Nanobody replacements against a RelE/ParE family toxin

The target is a bacterial type II toxin-antitoxin system RelE/ParE family toxin.

Target sequence: MTRRVVFRPEAEDEVLEARRGYEERREGLGAEFASAVDAIVERIVTSPLAFPCTHGETRRAVLRRFPYAIYFRVLADGAIVVLALHGRQHPLRWQTRS

Starting nanobody, numbered sequentially along the chain: QVKLQQSGGGLVQPGGSLRLSCAASESISSARYLGWYRQAPGNQRELVATIYKSGNTQYADSVKGRFTISRDNAKNTVYLQMNNLEPGDTAVYYCNLGKSFVFPGKNEYWGQGTQVTVSS

Co-folded model of the target and the binder:
Amino acid sequence: MTRRVVFRPEAEDEVLEARRGYEERREGLGAEFASAVDAIVERIVTSPLAFPCTHGETRRAVLRRFPYAIYFRVLADGAIVVLALHGRQHPLRWQTRS
Amino acid sequence: QVKLQQSGGGLVQPGGSLRLSCAASESISSARYLGWYRQAPGNQRELVATIYKSGNTQYADSVKGRFTISRDNAKNTVYLQMNNLEPGDTAVYYCNLGKSFVFPGKNEYWGQGTQVTVSS
Repeated sequence: MTRRVVFRPEAEDEVLEARRGYEERREGLGAEFASAVDAIVERIVTSPLAFPCTHGETRRAVLRRFPYAIYFRVLADGAIVVLALHGRQHPLRWQTRS
Repeated sequence: QVKLQQSGGGLVQPGGSLRLSCAASESISSARYLGWYRQAPGNQRELVATIYKSGNTQYADSVKGRFTISRDNAKNTVYLQMNNLEPGDTAVYYCNLGKSFVFPGKNEYWGQGTQVTVSS
């Protein structure tokens, strides 16, 4: 089964904001963060059901080396919708996204 | 920006084979995904095969076991080997390249399309 990946606009903005913040802390750290996001998304698209549900059908994937998680859903056609990227403690912003 | 040049299409009989090629204007070694789509007249474009940076692959159910995606980083080229072709495989095939899963509109590139026709 092939899976396309779609980021909600809010999730794109959250990635950009986190990347900018890390780059401001140290040159090159934003790029490392962006690479970690891409790596976890590859794992998601490869085996999405290996990630646990945290609320309803929404699944959570924790980034390595960074205190963030990706929140996503698997659509009926197999596509992956990335709903949010948040620090590990506060998932409330994504709960109203579809 | 990245340019993708396709080749290798054509007319083939049912049961035949074709190999599509897609050469990139820059290194593909860091690409997060390389893929093949197809579009038949009157249909929406569908994803056929994907190869990821890790080397993992995925295939549409309709082509699994018959089609193989591969990459040659030294030649900056991605291939689609198509075996046991059926009339339903007739379409224009497009390769694509994604530099990141985030922001595909800014990080995704497409080839020009190659016609594949399977007809007796």

All structures and binding effects here are computed predictions, not experimental findings.

Q: The starting design is the first template. Its CDR2 Tyr59 hydrogen-bonds backbone to backbone with target Met1, while CDR3 Phe101 packs against target Asp38, Val41 and Glu42. Is Tyr59 to Leu with Phe101 to Asn expected to enhance or reduce affinity?

A: It is expected to reduce it greatly. Leu59 keeps the backbone bond. Asn101 hydrogen-bonds to target Asp38 but leaves Glu42, and binder Ser100 loses its bond to Asp38. Lost aromatic packing may be responsible, though the replacements are not separated.

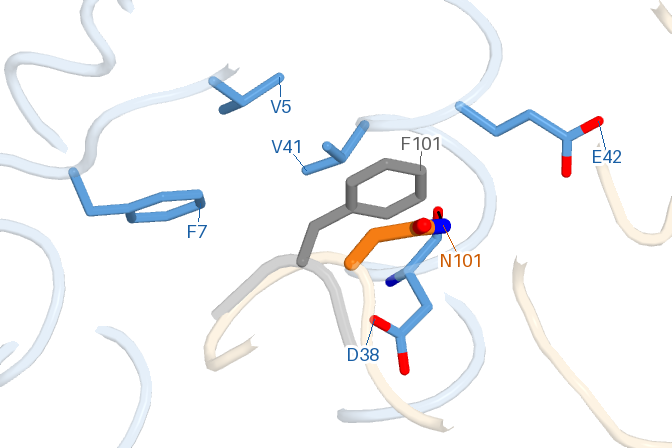
Phe101 to Asn near target Asp38, Val41 and Glu42, with the old side chain gray, the new orange and target residues blue. In every panel, a dashed line is a polar contact in that particular model; some don't hold up in repeat predictions, and the text doesn't count them.

Q: CDR2 Gln58 touches target Thr2 and hydrogen-bonds to the backbone of Arg3 and Val45; CDR3 Phe103 rests on target Glu12 and Leu16. Is Gln58 to Ser with Phe103 to Leu predicted to bind more poorly than the template?

A: Yes, far more poorly, with no reliable placement on the target. Serine may be too short to bridge those backbone sites, but either replacement could matter.

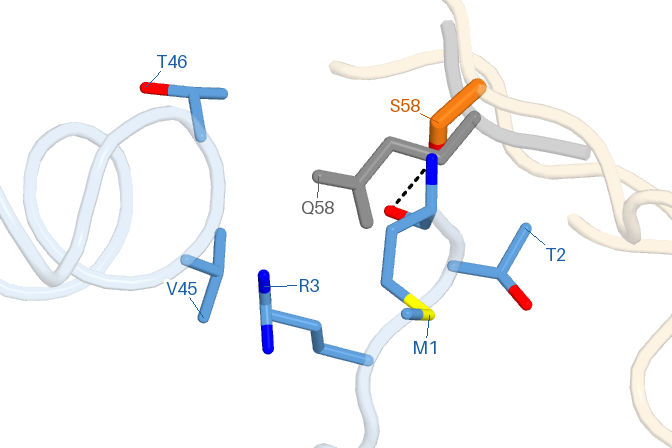
Gln58 to Ser, with target Thr2, Arg3 and Val45.

Q: Binder Gln58 links target Arg3 and Val45, whereas CDR3 Pro104 has no lasting contact. How do Gln58 to Tyr and Pro104 to Asn affect predicted binding strength?

A: It falls sharply, and the binding geometry becomes uncertain. Tyrosine lacks glutamine's hydrogen-bonding amide, and removing proline could also loosen the loop.

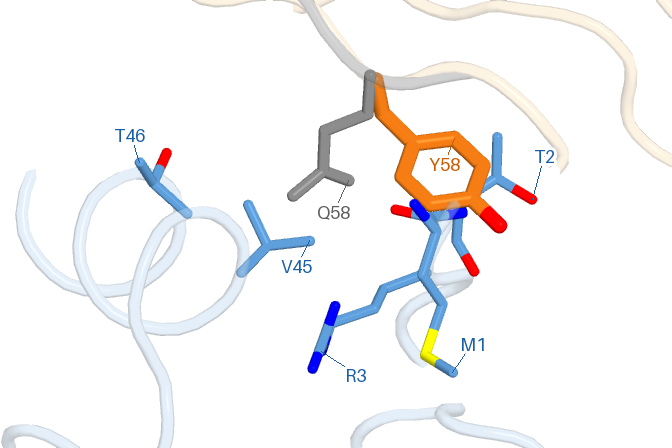
Gln58 to Tyr, laid onto the template's pose, near target Thr2, Arg3 and Val45.

Q: Binder Tyr59 holds target Met1 through its backbone, and CDR3 Ser100 hydrogen-bonds to target Asp38. How should Tyr59 to Ser with Ser100 to Thr rank in modelled binding?

A: About level with the template, which stays. Both bonds survive, presumably because threonine retains a hydroxyl and the backbone bond needs no ring.

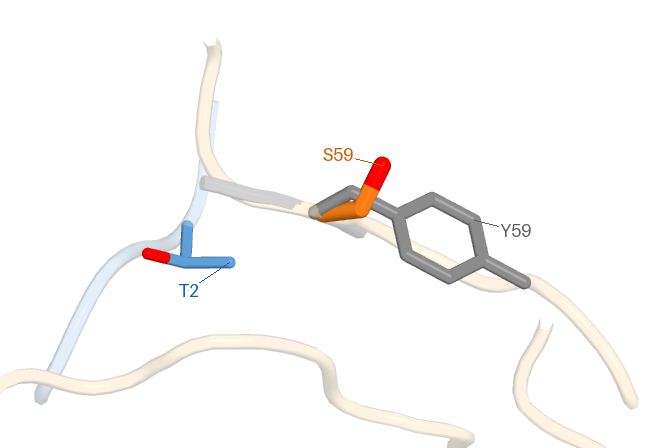
Tyr59 to Ser beside target Thr2.

Q: CDR1 Arg32 forms a salt bridge with target Asp38 and a hydrogen bond with Ser35; CDR2 Ser54 hydrogen-bonds to target Glu42. Do Arg32 to Tyr and Ser54 to Tyr favour or disfavour predicted binding?

A: They strongly disfavour it. Tyr32 only packs against target Asp38. Tyr54 contacts target Ala39 and Glu42, keeping its backbone bond but not the side-chain one, and binder Tyr59 releases target Met1. The added bulk may shift CDR2.

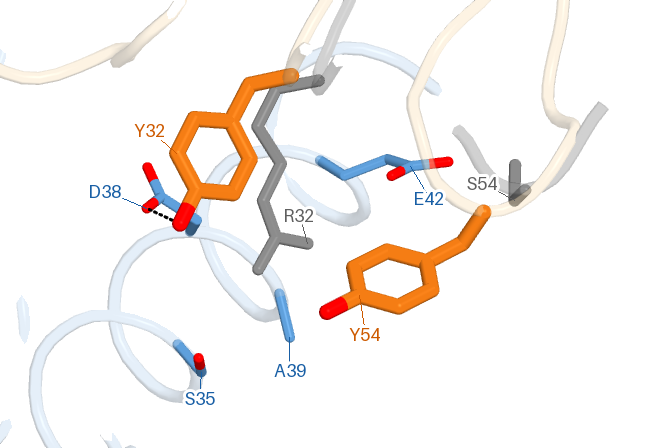
Arg32 to Tyr and Ser54 to Tyr, with target Ser35, Asp38, Ala39 and Glu42.

Q: CDR2 Tyr52 lies against target Glu42 and Val45, and binder Phe101 against target Asp38, Val41 and Glu42. Is Tyr52 to Leu with Phe101 to Leu expected to raise or lower affinity?

A: It is expected to lower it greatly, leaving no dependable pose. Leucine is hydrophobic but may not cover this helix as a flat ring does, at one or both positions.

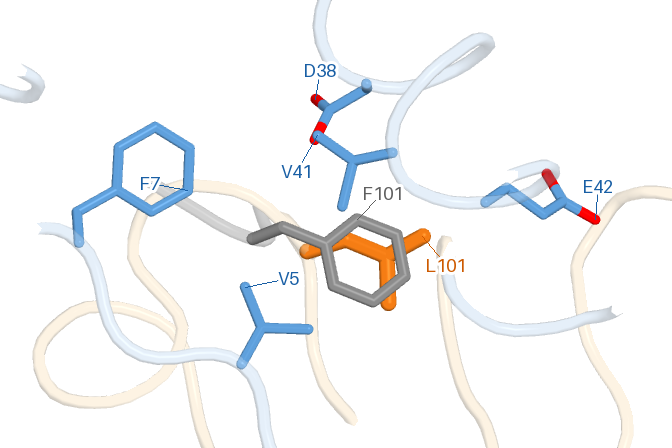
Phe101 to Leu, with target Val5, Phe7, Asp38, Val41 and Glu42.

Q: Binder Ser100 hydrogen-bonds to target Asp38. Is the Ser100 to Asp variant a poorer predicted binder than the template?

A: Yes, much poorer. Asp100 hardly reaches target Asp38. A hydrogen-bond donor has become a negative charge beside another, so repulsion is likely.

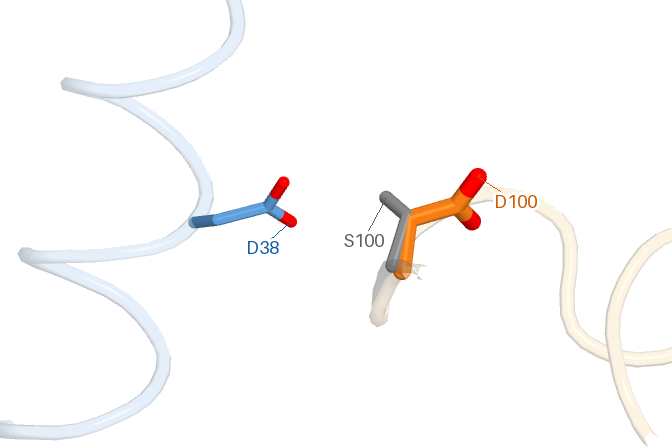
Ser100 to Asp beside target Asp38.

Q: Binder Arg32 engages target Ser35 and Asp38. What does Arg32 to Leu do to computed binding strength?

A: It decreases. Leu32 packs against target Asp38 without the polar bonds, and binder Ser100 and Phe101 also lose their hydrogen bonds to Asp38. The disturbance apparently spreads to CDR3.

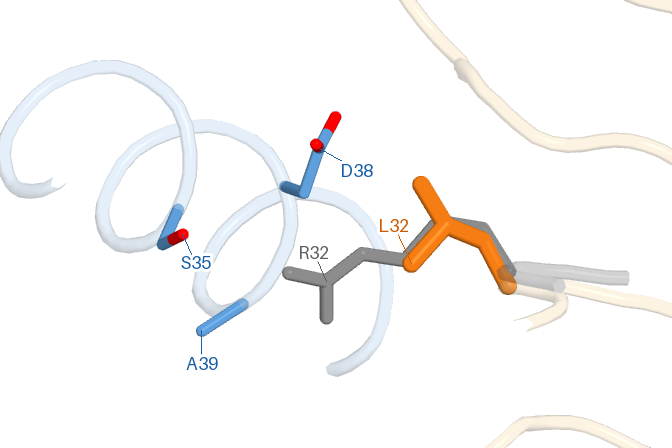
Arg32 to Leu, with target Ser35, Asp38 and Ala39.

Q: With binder Arg32 again bonded to target Ser35 and Asp38, where does Arg32 to Tyr alone rank in predicted binding?

A: Roughly level with the template, which is retained. Tyr32 packs against target Asp38 and, unlike leucine, leaves the CDR3 bonds intact, so the salt bridge seems dispensable. The earlier double-tyrosine loss therefore points to Ser54 to Tyr, alone or in combination.

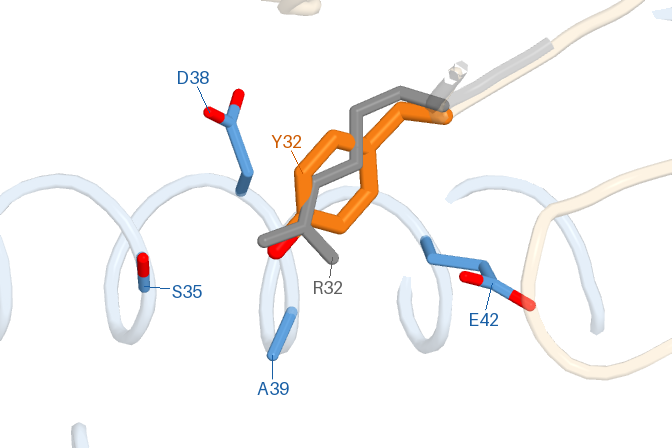
Arg32 to Tyr, with target Ser35, Asp38, Ala39 and Glu42.

Q: Binder Tyr59 bonds to target Met1, and binder Ser100 to target Asp38. Is Tyr59 to Leu with Ser100 to Ala predicted to favour binding?

A: It disfavours it. Leu59 preserves the backbone bond, while Ala100 only grazes target Asp38. The missing hydroxyl is a plausible cause, though leucine may contribute.

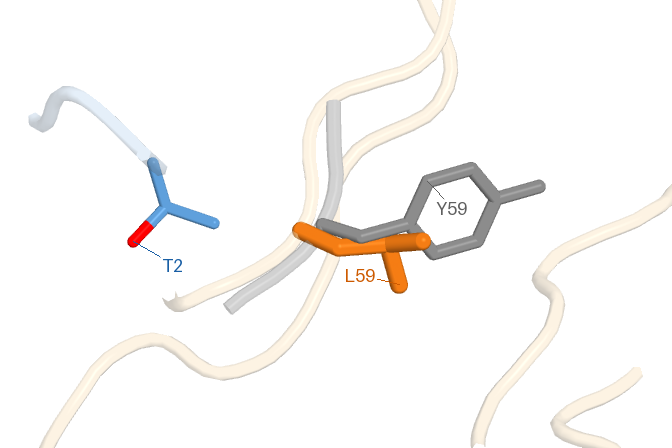
Tyr59 to Leu beside target Thr2.

Q: Binder Tyr59 pairs its backbone with target Met1. Should Tyr59 to Arg be expected to enhance or reduce affinity?

A: Neither, and the template stands. Arg59 merely brushes target Met1 and Thr2, but binder framework Asp61 gains a hydrogen bond to the Met1 backbone, perhaps compensating.

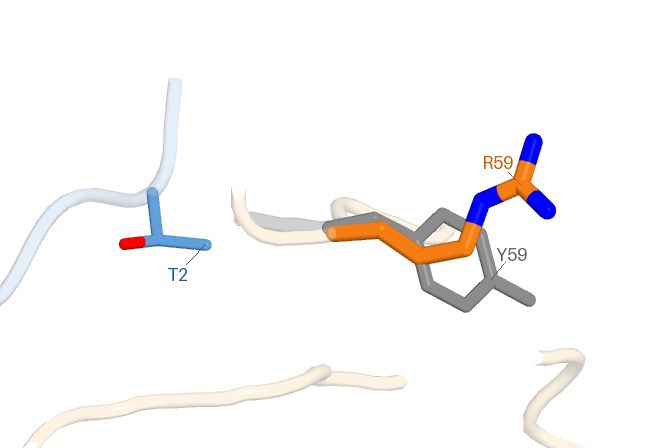
Tyr59 to Arg beside target Thr2.

Q: Binder Tyr52 packs against target Glu42 and Val45. Does Tyr52 to Arg make a poorer modelled binder?

A: Yes, far poorer, with no convincing placement. Although arginine could pair with glutamate, this site probably needs a ring's nonpolar face.

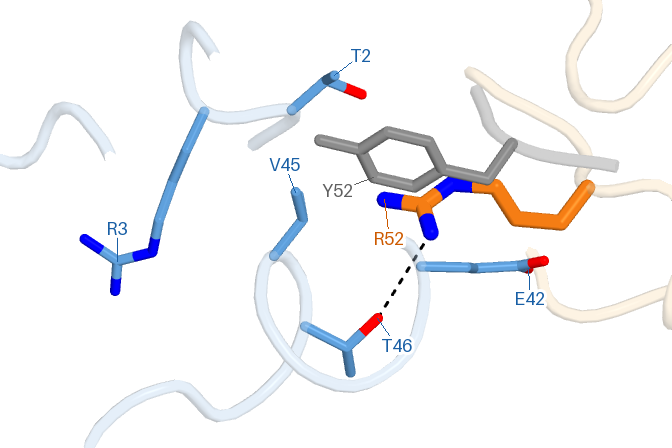
Tyr52 to Arg, with target Glu42, Val45 and Thr46.

Q: CDR2 Lys53 only skims target Glu42, while binder Ser100 bonds to target Asp38. What impact do Lys53 to Met and Ser100 to Gly have on predicted binding strength?

A: It drops steeply, and the pose is unresolved. Glycine removes the hydroxyl and adds flexibility, while methionine removes a positive charge near an acidic surface. Either could hurt.

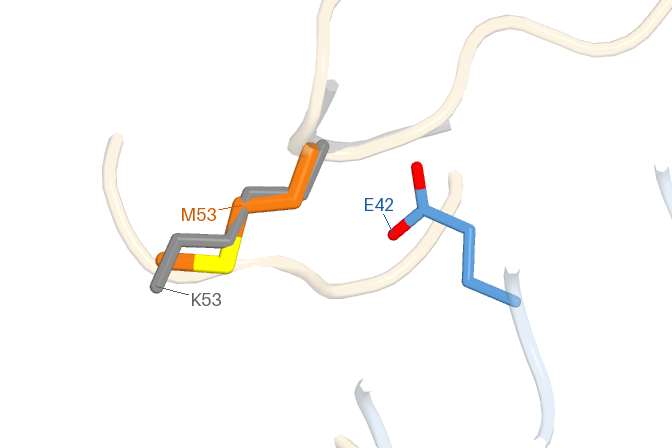
Lys53 to Met beside target Glu42.

Q: CDR3 Lys99 has only a glancing contact with target Asp38. How does Lys99 to His rank in computed binding?

A: Below the template. His99 is similarly peripheral, but binder Arg32 loses its salt bridge to target Asp38. Since Tyr32 managed without that bridge, the contacts do not fully explain this result.

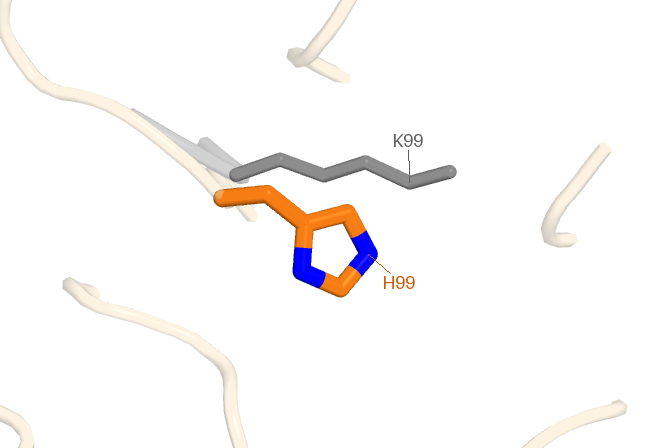
Lys99 to His, with no target residue close enough to draw.

Q: Binder Phe101 covers target Asp38, Val41 and Glu42, and its backbone bonds to Asp38. Does Phe101 to Thr favour or disfavour modelled binding?

A: It heavily disfavours it, and no trustworthy pose emerges. This single replacement suggests that a small polar side chain cannot supply the ring's packing.

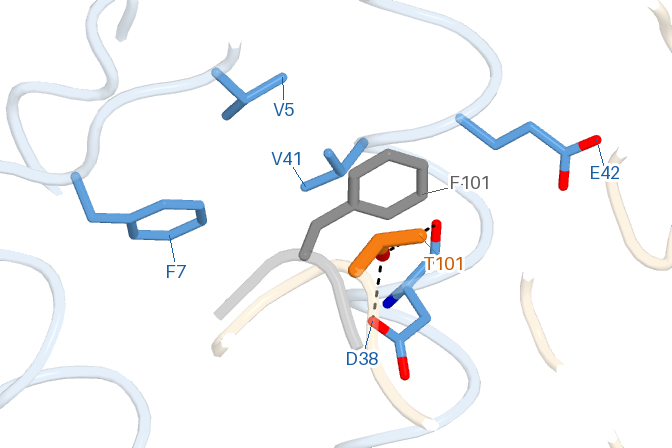
Phe101 to Thr, with target Val5, Phe7, Asp38, Val41 and Glu42.

Q: Binder Lys99 lightly touches target Asp38, and binder Phe101 packs along that helix. Is Lys99 to Leu with Phe101 to Asn expected to enhance or reduce affinity?

A: A large reduction is expected, with the placement left uncertain. This fits the other trials that remove the Phe101 ring, although losing lysine's charge may add to it.

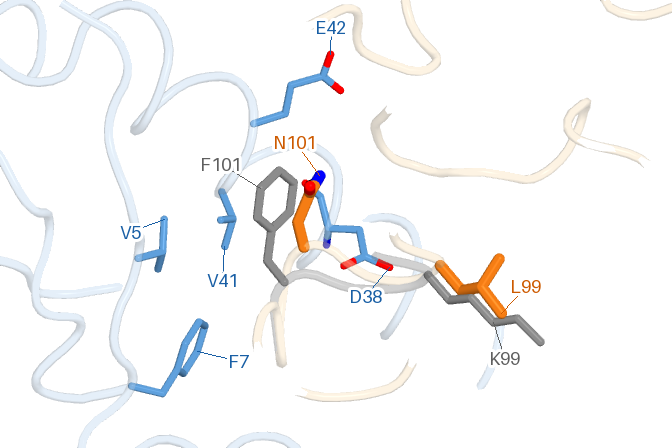
Lys99 to Leu and Phe101 to Asn, with target Asp38, Val41 and Glu42.

Q: CDR2 Asn56 scarcely meets target Thr46, and binder Phe103 rests on target Glu12 and Leu16. Is Asn56 to Thr with Phe103 to Gln a poorer predicted binder than the template?

A: No, it is better and becomes the template. Thr56 and binder Tyr52 now pack against target Thr46, while Gln103 keeps the phenylalanine's partners. Threonine's methyl may improve the fit, and glutamine may suit a partly charged patch, but neither is tested alone.

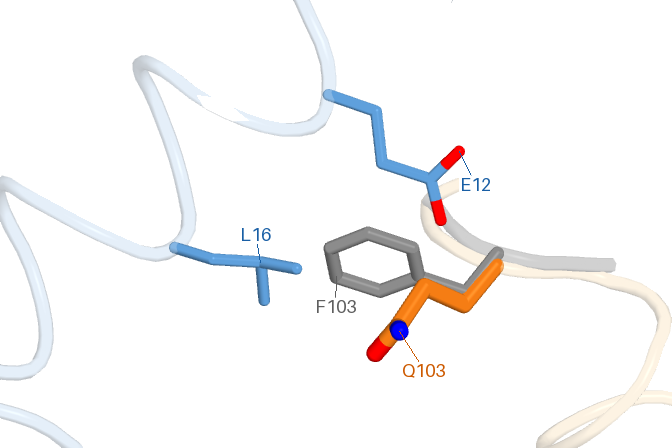
Phe103 to Gln, with target Glu12 and Leu16.

Q: In this template, binder Tyr52 packs against target Glu42, Val45 and Thr46. How does Tyr52 to Phe affect predicted binding strength?

A: It increases greatly, and the replacement is kept. Phe52 has the same partners, while binder Gln58 and Asp61 gain hydrogen bonds to the backbone of target Arg3 and Met1, respectively. Removing the hydroxyl may avoid burying a polar group and let the neighbours settle.

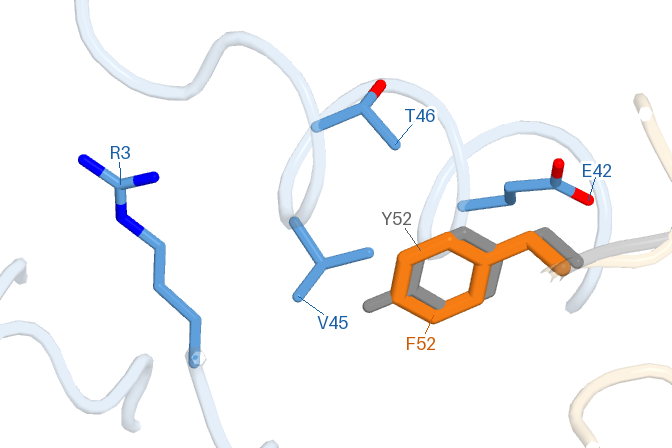
Tyr52 to Phe, with target Arg3, Glu42, Val45 and Thr46.

The best design carries Tyr52 to Phe, Asn56 to Thr and Phe103 to Gln. It has a confidently modelled interface and far better predicted binding than the start.

Final sequence: QVKLQQSGGGLVQPGGSLRLSCAASESISSARYLGWYRQAPGNQRELVATIFKSGTTQYADSVKGRFTISRDNAKNTVYLQMNNLEPGDTAVYYCNLGKSFVQPGKNEYWGQGTQVTVSS

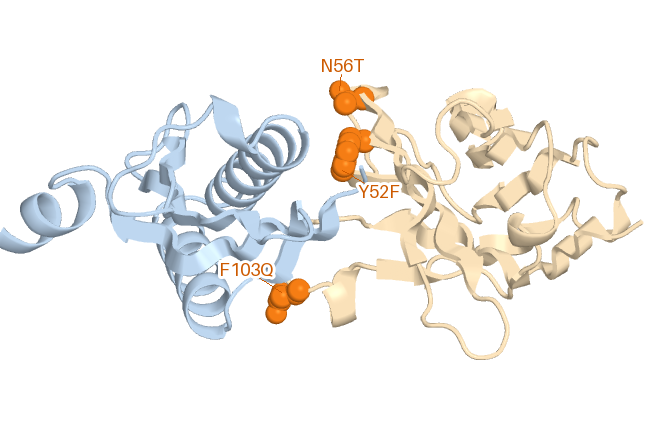
The final complex, with the target pale blue, the binder pale orange and the replaced side chains as orange spheres.

The predictions favour aromatic packing on the target helix spanning Asp38 to Thr46: phenylalanine at binder position 101 over target Val5, Asp38, Val41 and Glu42, and at binder position 52 over target Glu42, Val45 and Thr46. They also favour small hydroxyl side chains, serine or threonine at binder position 100 for target Asp38 and serine at 54 for target Glu42. Binder Gln58 appears worth keeping for its target backbone bonds, though it was never replaced alone.

In the binder, position 32 accepts arginine or tyrosine, position 59 tolerates varied side chains, and Thr56 with Gln103 helps as a pair. The predictions argue against removing the rings at 52 or 101, an acid at 100, leucine at 32, histidine at 99 and, less certainly, bulk at 54.